# Side-chain replacements in a nanobody against an archaeal TIGR04076 family protein

The target is a TIGR04076 family protein from Archaea.

Target sequence: MTFKISIEITDILEEGNCPVGHTVGETFSYPEDRGKICAAAFNAIFPYIRVLESGGSYPFFEDDGNMHKACCPDYKRPVVFKMTRTTI

Starting nanobody, numbered sequentially along the chain: QVQLQESGGGVVGPGGSLRLACAFSGRTDGLFRMAWFRQTPGEERDFVAAINIDNGVSSYGDFVEGRFTITRDNAKNTVNLQMNFLKPEDTADYYCAALVRVDYYDNEQYWGQGTQVTVSS

Modelled complex:
Amino acid sequence: MTFKISIEITDILEEGNCPVGHTVGETFSYPEDRGKICAAAFNAIFPYIRVLESGGSYPFFEDDGNMHKACCPDYKRPVVFKMTRTTI
Amino acid sequence: QVQLQESGGGVVGPGGSLRLACAFSGRTDGLFRMAWFRQTPGEERDFVAAINIDNGVSSYGDFVEGRFTITRDNAKNTVNLQMNFLKPEDTADYYCAALVRVDYYDNEQYWGQGTQVTVSS
């Protein structure tokens, strides 16, 4: 089966705005919207995306292995990205 | 410093369309991103759409579901939100916001006064 991967910004963990303007509520489709995500953030979340799109999972994934959250490497204002797999 | 003027709100039936505009003027150096938010009474503002001024890259909130399109009109210093297939749930005050870079790490966010969109059956 083919998987759809969606990405949503759900939180910014500290005070302040993302320097590139990422906003809570933004959503993206992988792989179509790869270029719309901050490069550092995409680098941080990409390993999890690869597991999800392959149909795999880790024990710490949520929603029966279909969801994971990870943040960008900005230690001052970590932007949280929720990655969700659905079967197409 | 930056001045924002929304227009295009109004009343429309379900399934209808509206086109919102946000004109920006004043001190616009450092302006790099424009956005639309919406707010229903008693709730916090929800992200609708954003666009980068320099390259036109756009993003949307989950509830948009492909129904809205944000665009920039370079000739008129405006950002537009085309809203199609409107539902009663889209009824809200719609606010334009501008994100202006102050220095390498700091941004300021400016808001318009809002324009009401009402979708009634």
């Amino acid at each position: 089966m083919t998987f759809k991967i969606s990405i949503e910004i759900t939180d910014i963990l500290e005070e302040g705005n993302c320097p590139v303007g990422h906003t809570v509520g933004e959503t993206f489709s992988y792989p179509e919207d790869r270029g719309k995500i901050c490069a550092a953030a995409f680098n941080a979340i990409f390993p999890y995306i690869r597991v999800l799109e392959s149909g795999g999972s880790y024990p710490f994934f949520e929603d029966d292995g279909n969801m994971h959250k990870a943040c960008c490497p900005d230690y001052k204002r970590p932007v949280v990205f929720k990655m969700t797999r659905t079967t197409i | 410093q930056v001045q924002l003027q929304e227009s295009g709100g109004g009343v429309v039936g379900p399934g209808g369309s509206l086109r919102l505009a946000c004109a920006f003027s004043g001190r616009t150096d450092g302006l790099f991103r424009m956005a639309w938010f919406r707010q229903t009474p008693g709730e916090e503002r929800d992200f609708v759409a954003a666009i980068n001024i320099d390259n036109g890259v756009s993003s949307y909130g989950d509830f948009v579901e492909g129904r809205f399109t944000i665009t920039r009109d370079n000739a008129k210093n405006t950002v537009n939100l085309q809203m199609n297939f409107l539902k009663p749930e889209d009824t809200a005050d719609y606010y334009c916001a501008a994100l202006v870079r102050v220095d390498y790490y700091d941004n300021e966010q400016y808001w318009g006064q809002g324009t009401q969109v009402t979708v009634s059956s």

All structures and binding outcomes here are computed predictions, and none has been measured.

## Design 1: V57L/S58R/S59A

With V57L/S58R/S59A in CDR2, the nanobody comes out far behind the starting design in the prediction. Originally, V57 rests against target K36, the backbone of S58 hydrogen-bonds to that lysine, and S59 hydrogen-bonds to target E26 while touching F28. Alanine lacks serine's hydroxyl, and arginine brings positive charge near K36. Either could hurt, but the variant has no reliable pose to check.

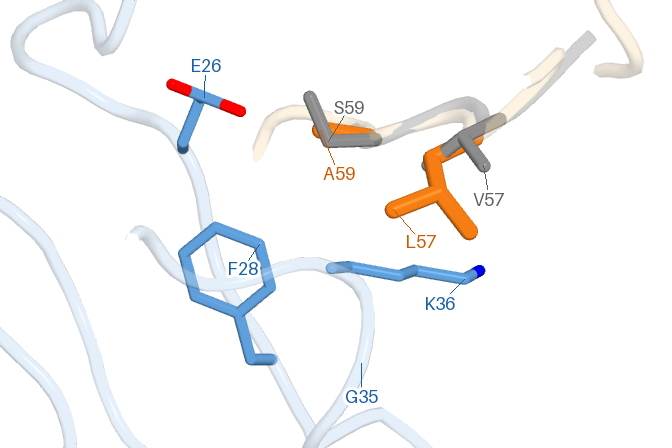
S59A and V57L overlaid on the earlier pose near target E26, F28, G35 and K36, with old side chains gray, new ones orange and target residues blue. In every panel, a dashed line is a polar contact in that particular model; the description keeps to bonds found in a majority of the models.

## Design 2: R101V

The CDR3 replacement R101V is expected to give a much weaker binder. R101 only grazes target P19, and the valine variant cannot be placed with confidence. So light a contact hardly explains the loss, though the position may need a long, polar side chain.

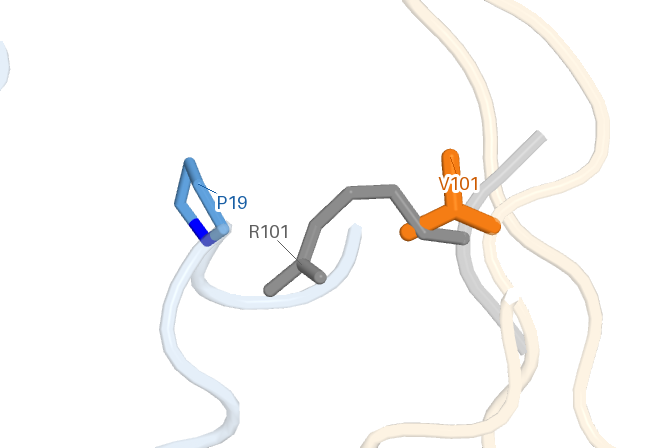
R101V overlaid on the earlier pose beside target P19.

## Design 3: F32L

F32L, in CDR1, makes the modelled interaction much weaker. The binder's phenylalanine brushes the target loop at P19, V20 and G21. Leucine is also hydrophobic but has no flat ring, which might support the binder's own loops. No dependable pose emerges to confirm this.

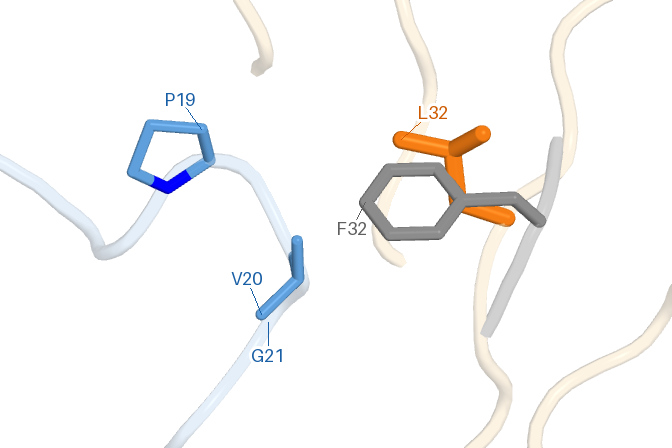
F32L overlaid on the earlier pose near target P19, V20 and G21.

## Design 4: M34V/N52G/V57A

M34V/N52G/V57A comes out behind in the prediction. Binder M34 in CDR1 and N52 in CDR2 have no lasting target contact, whereas V57 leans on target K36. Shrinking all three could reduce that packing and loosen the loops, although the new pose is too uncertain to tell.

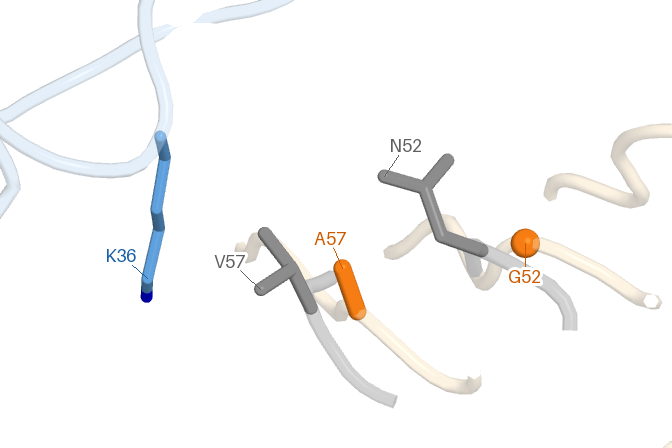
V57A and N52G, shown with target K36.

## Design 5: V57I/S58N/N107S

A weaker binder is expected from V57I/S58N/N107S. The first two replacements alter the binder residues beside target K36. The third shortens N107 in CDR3, which hydrogen-bonds to the backbone of target C18. Serine may not reach as far, but without a trustworthy pose the cause remains open.

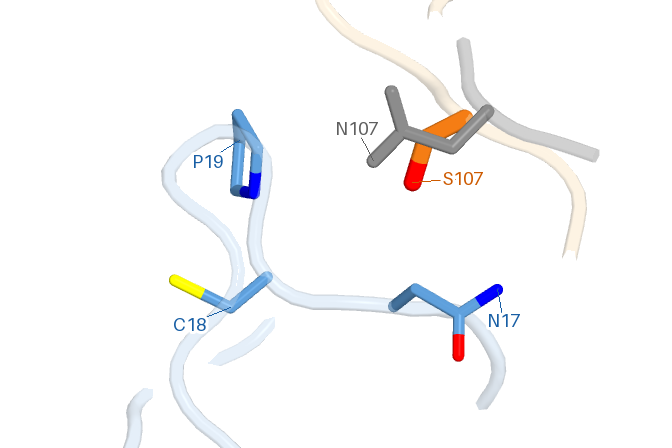
N107S beside target N17, C18 and P19.

## Design 6: F32M/S58K/S59G

The modelled interaction gets much weaker with F32M/S58K/S59G, and the binder's placement becomes uncertain. This design removes the ring near target P19 to G21, puts a positive charge beside target K36 and deletes the hydroxyl facing target E26. Each is a plausible liability, and their effects cannot be separated.

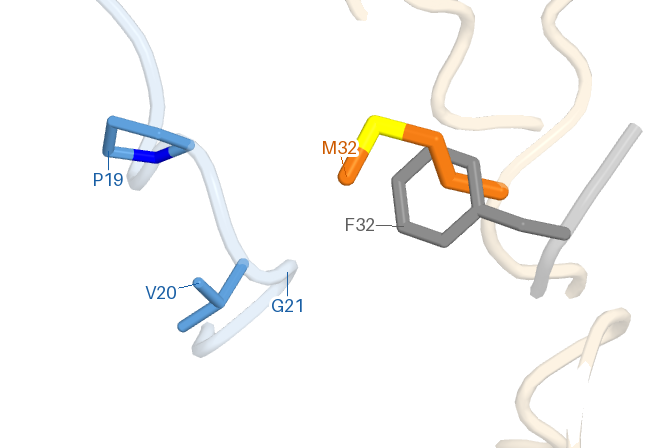
F32M near target P19, V20 and G21.

## Design 7: S58D

S58D comes out far ahead of the starting design in the prediction and becomes the current lead. Like serine, the binder's aspartate hydrogen-bonds to target K36 through its backbone, but its carboxylate adds a salt bridge to the same lysine. Gaining a charge pair while keeping the existing bond probably explains the improvement. It also fits the poor predictions for the designs carrying arginine or lysine here.

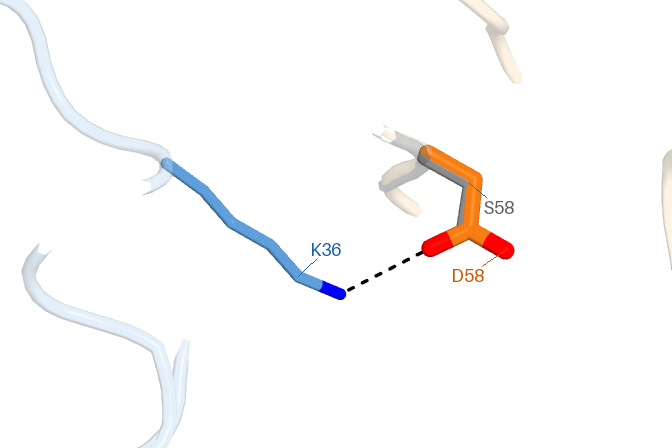
S58D beside target K36.

## Design 8: S59R

Added to the current lead, S59R is expected to make a much weaker binder. Arginine might seem a natural partner for target E26, but binder S59 already hydrogen-bonds to it and fits against E26 and F28. Binder R33 also pairs with that glutamate. A second arginine may crowd the site, though the model offers no firm pose.

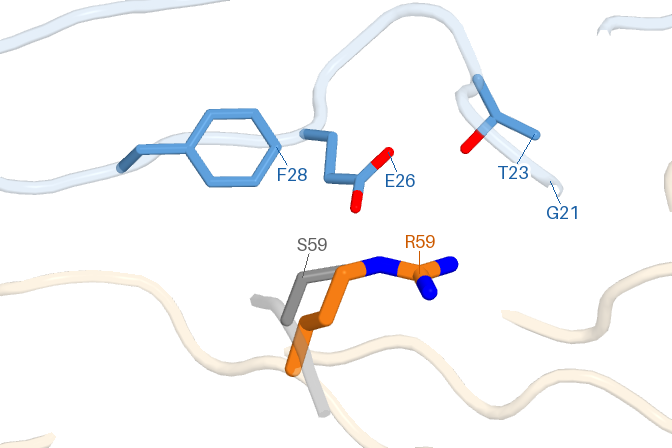
S59R with target G21, T23, E26 and F28.

## Design 9: F32L

F32L, now combined with D58, falls far behind the current lead in the prediction. In the lead, binder F32 lies against target V20 and G21, while the leucine variant again has no reliable placement. The salt bridge available in CDR2 apparently cannot compensate for losing the ring.

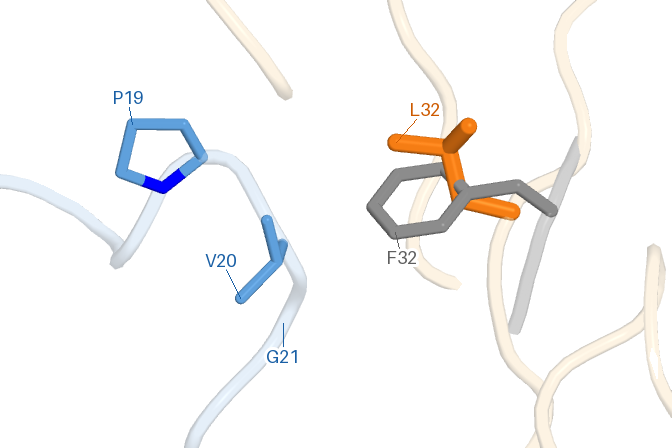
F32L overlaid on the earlier pose at target P19, V20 and G21.

## Design 10: L99I/Y105V/D106E

Three CDR3 replacements, L99I/Y105V/D106E, leave the modelled interaction much weaker. In the lead, L99 covers target N17 and G21, while the Y105 backbone hydrogen-bonds to target R77 and D106 forms a salt bridge with it. Isoleucine and valine branch close to the backbone, and glutamate extends the charge outward. These shape changes may disturb the loop, but its new contacts cannot be determined.

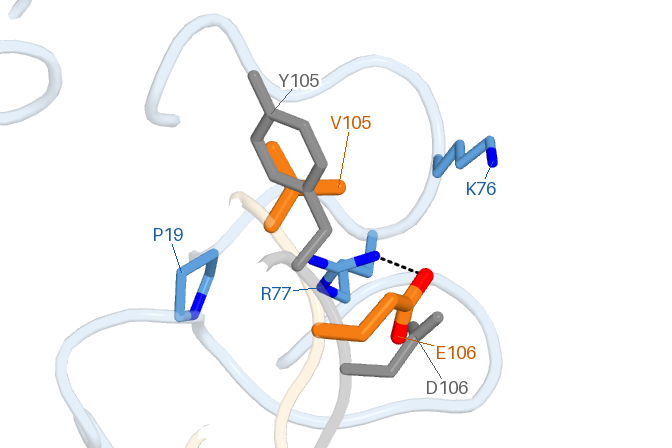
Y105V and D106E near target P19, K76 and R77.

## Design 11: V57N/L99F/R101K

V57N/L99F/R101K is expected to be a stronger binder and becomes the current lead, with D58 retained. Binder N57 packs against target K36 as valine did. F99 keeps leucine's contact with target G21, though not with N17. K101 hydrogen-bonds to the backbone of target P19, which arginine only grazed, and the unchanged binder N107 gains a backbone hydrogen bond to target N17.

A lysine amine suits an exposed backbone carbonyl, and a flat ring can lie close to glycine. CDR3 thus seems better seated on this target loop, but no single replacement can take the credit.

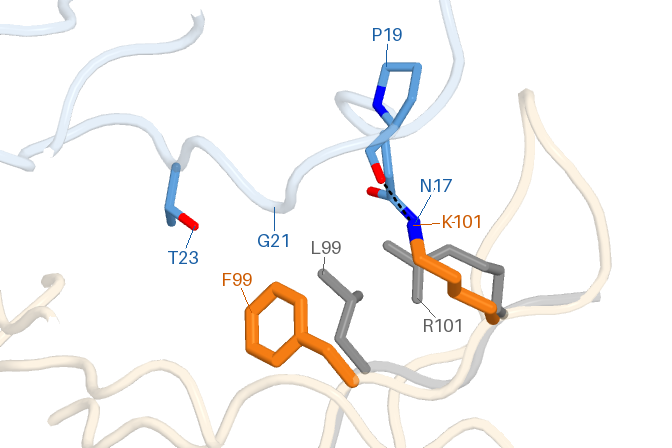
L99F and R101K with target N17, P19, G21 and T23.

## Design 12: D58Y

With D58Y, the design drops far behind the current lead in the prediction. The binder loses both the salt bridge and the backbone hydrogen bond from this position to target K36. Tyrosine finds no lasting contact, and the nanobody adopts a different pose. This single replacement suggests that aspartate helps fix the binder's orientation.

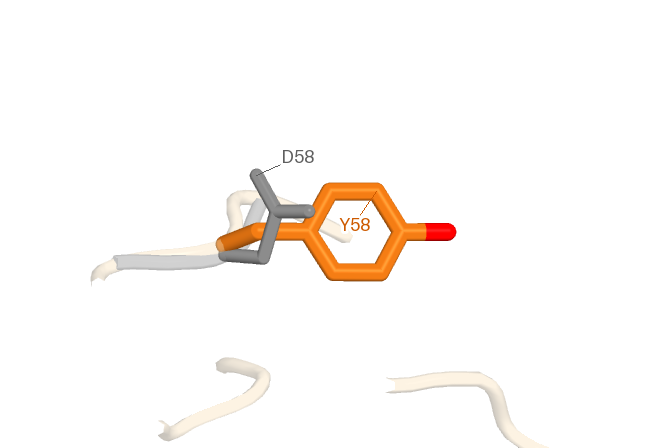
D58Y, with the previous binder overlaid on the new pose and no target residue close enough to draw.

## Design 13: G30N/D58E/Q109I

The modelled interaction becomes much weaker with G30N/D58E/Q109I, and the pose changes. Binder position 30 in CDR1 makes no steady contact before or after. In CDR3, I109 meets target V20, whereas glutamine brushed N17. E58 keeps the negative charge yet loses hold of target K36. Side-chain length may therefore matter as well as charge, although the other replacements could have caused the shift.

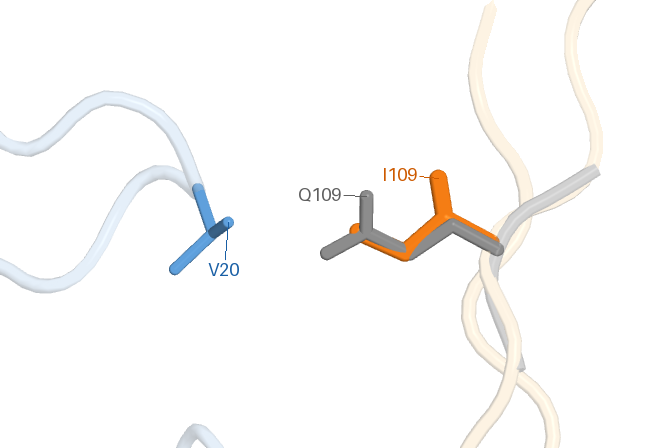
Q109I beside target V20, with the previous binder overlaid on the new pose.

## Design 14: N57I/D58S/Q109I

N57I/D58S/Q109I is expected to be a much weaker binder. The pose shifts here too: binder I57 and S58 both lose touch with target K36, and I109 again settles on target V20. That hydrophobic contact does not appear to make up for the lost CDR2 attachment.

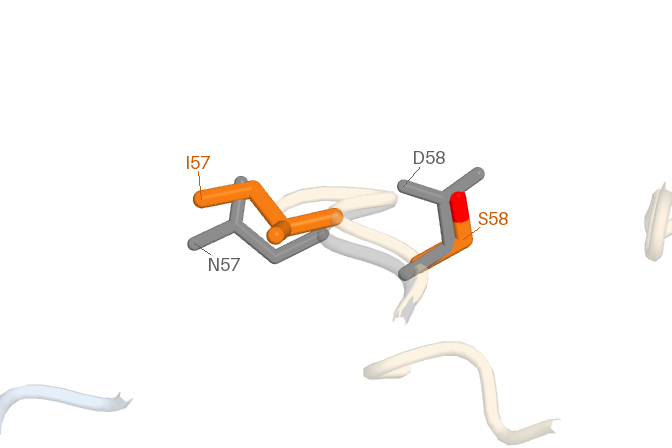
N57I and D58S, with the previous binder overlaid on the new pose and no target residue close enough to draw.

## Design 15: I53V/D58T/Q109R

The prediction puts I53V/D58T/Q109R far behind the current lead, with no dependable pose. Binder I53 in CDR2 has no regular target contact, and Q109 only skims target N17. Threonine cannot reproduce the salt bridge from D58 to target K36, making that replacement the likeliest cause, though it is not isolated here.

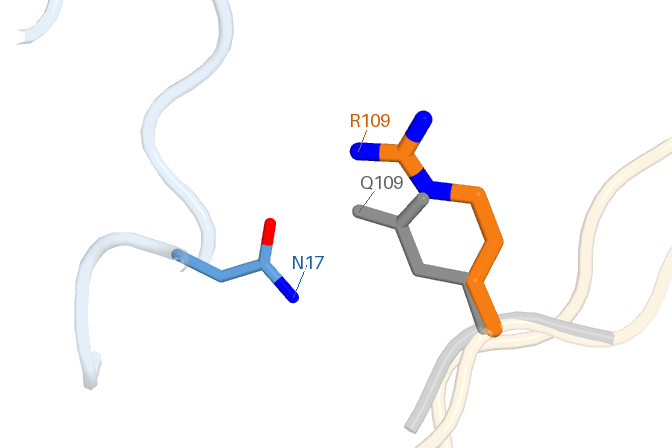
Q109R overlaid on the earlier pose beside target N17.

## Design 16: F32T

F32T alone makes the modelled interaction much weaker. A small, polar threonine replaces the binder ring that rests on target V20 and G21, and no clear pose results. Together with the leucine and methionine designs, this points to a need for a broad aromatic surface.

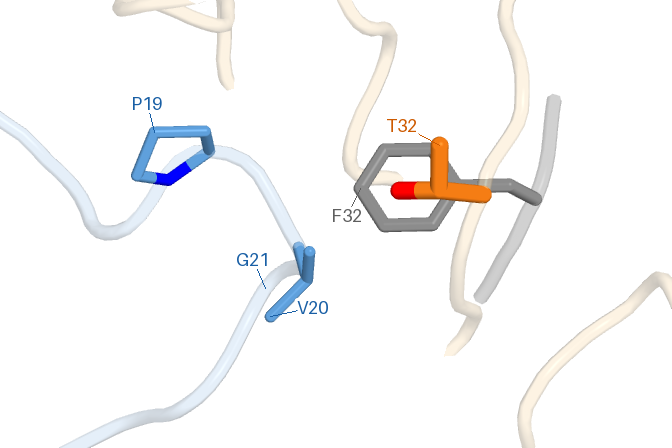
F32T near target P19, V20 and G21.

## Design 17: S59G/Y104G/N107G

A much weaker binder is expected from S59G/Y104G/N107G. Glycine removes the binder side chains that hydrogen-bond to target E26, from position 59, and to target N17 and the C18 backbone, from position 107. Binder Y104 has no steady target contact, but extra glycines could also make CDR3 floppier. The uncertain pose leaves these explanations unresolved.

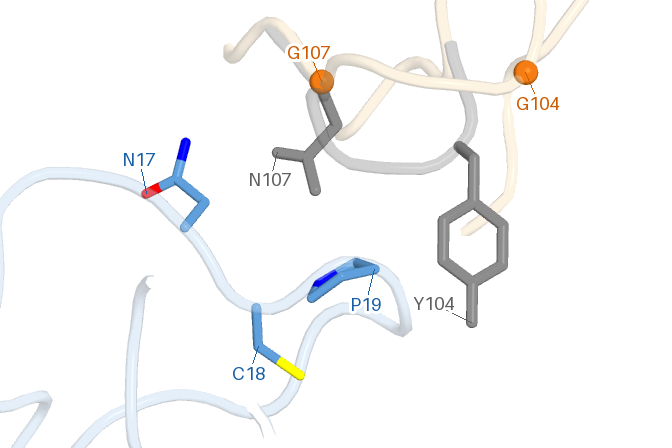
N107G and Y104G overlaid on the earlier pose near target N17, C18 and P19.

## Design 18: F32L/F99W/Y105L

F32L/F99W/Y105L comes out far behind in the prediction. Binder L32 merely grazes target P19, giving up the packing on V20 and G21. The larger W99 sits on target N17 instead of G21, while L105 preserves the backbone hydrogen bond to target R77. Elsewhere, binder K101 loses its bond to P19, and the N107 backbone loses its bond to N17. The fit around this target loop seems to loosen, and F32L has already been costly alone.

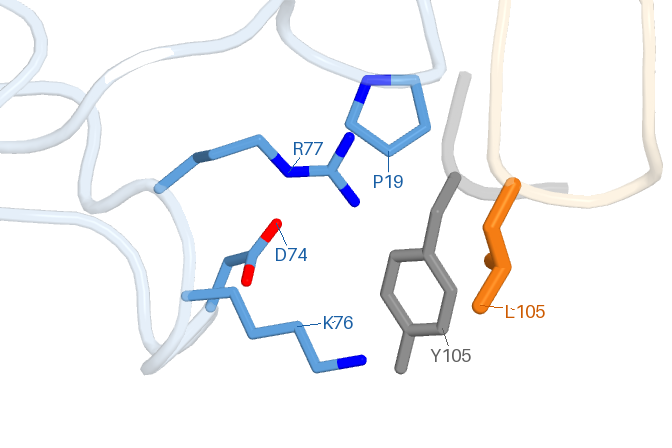
Y105L with target P19, D74, K76 and R77.

## Design 19: Y105I

The modelled interaction gets much weaker with Y105I. Binder I105 loses tyrosine's backbone hydrogen bond to target R77 and only brushes target R34, G35 and F42. The backbone bond from binder N107 to target N17 also disappears. Leucine kept the R77 bond in design 18, so isoleucine's branching near the backbone may reshape CDR3. A side chain can matter even when its residue binds through the main chain.

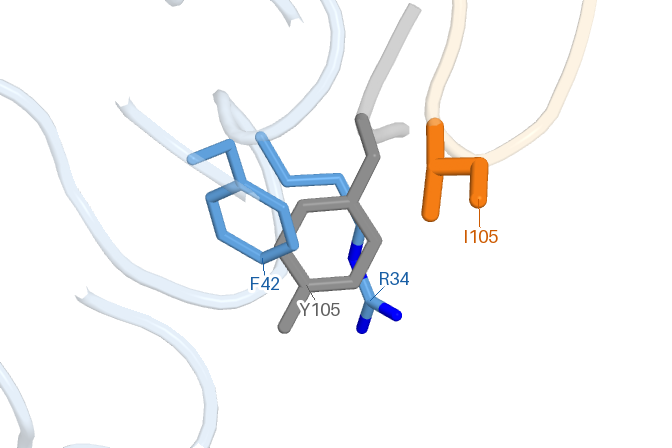
Y105I near target R34 and F42, with the previous binder overlaid on the new pose.

## What this target wants from a binder

The best design overall is design 11, which carries V57N/S58D/L99F/R101K. It comes out far ahead of the starting nanobody in the prediction, with a moderately confident interface.

Final sequence: QVQLQESGGGVVGPGGSLRLACAFSGRTDGLFRMAWFRQTPGEERDFVAAINIDNGNDSYGDFVEGRFTITRDNAKNTVNLQMNFLKPEDTADYYCAAFVKVDYYDNEQYWGQGTQVTVSS

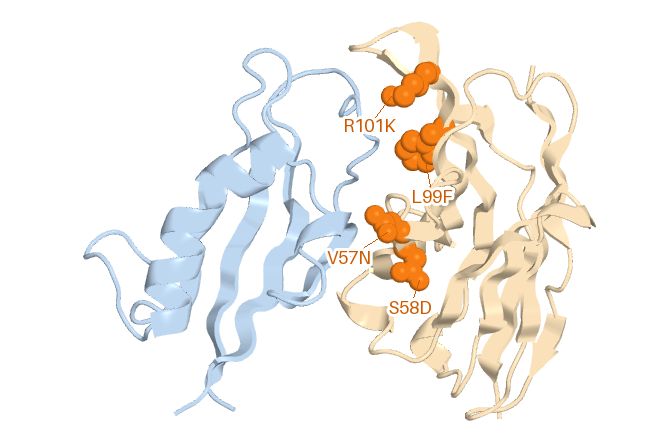
The whole final complex, with the target pale blue, the binder pale orange and the side chains that differ from the start as orange spheres.

The predictions most clearly favor aspartate at binder position 58, paired with target K36. Beside it, valine or asparagine at 57 can pack against that lysine, and a small serine at 59 suits target E26 and F28. Binder R33 pairs with E26 and hydrogen-bonds to the G21 backbone, while framework residues F37, F47 and Y60 engage the target from T23 to T27. These four binder positions were never varied, so their support comes from modelled contacts alone.

Along the target loop from N17 to G21, the predictions favor phenylalanine at binder position 32 and the hydrogen-bonding amide of N107. F99 and K101 also fit there, although they improve the prediction only as a group with N57. At target R77, the favored arrangement is binder Y105 bonding through its backbone and D106 supplying negative charge.

The models argue against removing the ring at binder position 32, placing arginine or a side chain without a hydroxyl at 59, and using valine at 101 or isoleucine at 105. Every design that gives up D58 also falls far behind in the prediction, even the one that keeps its charge with glutamate.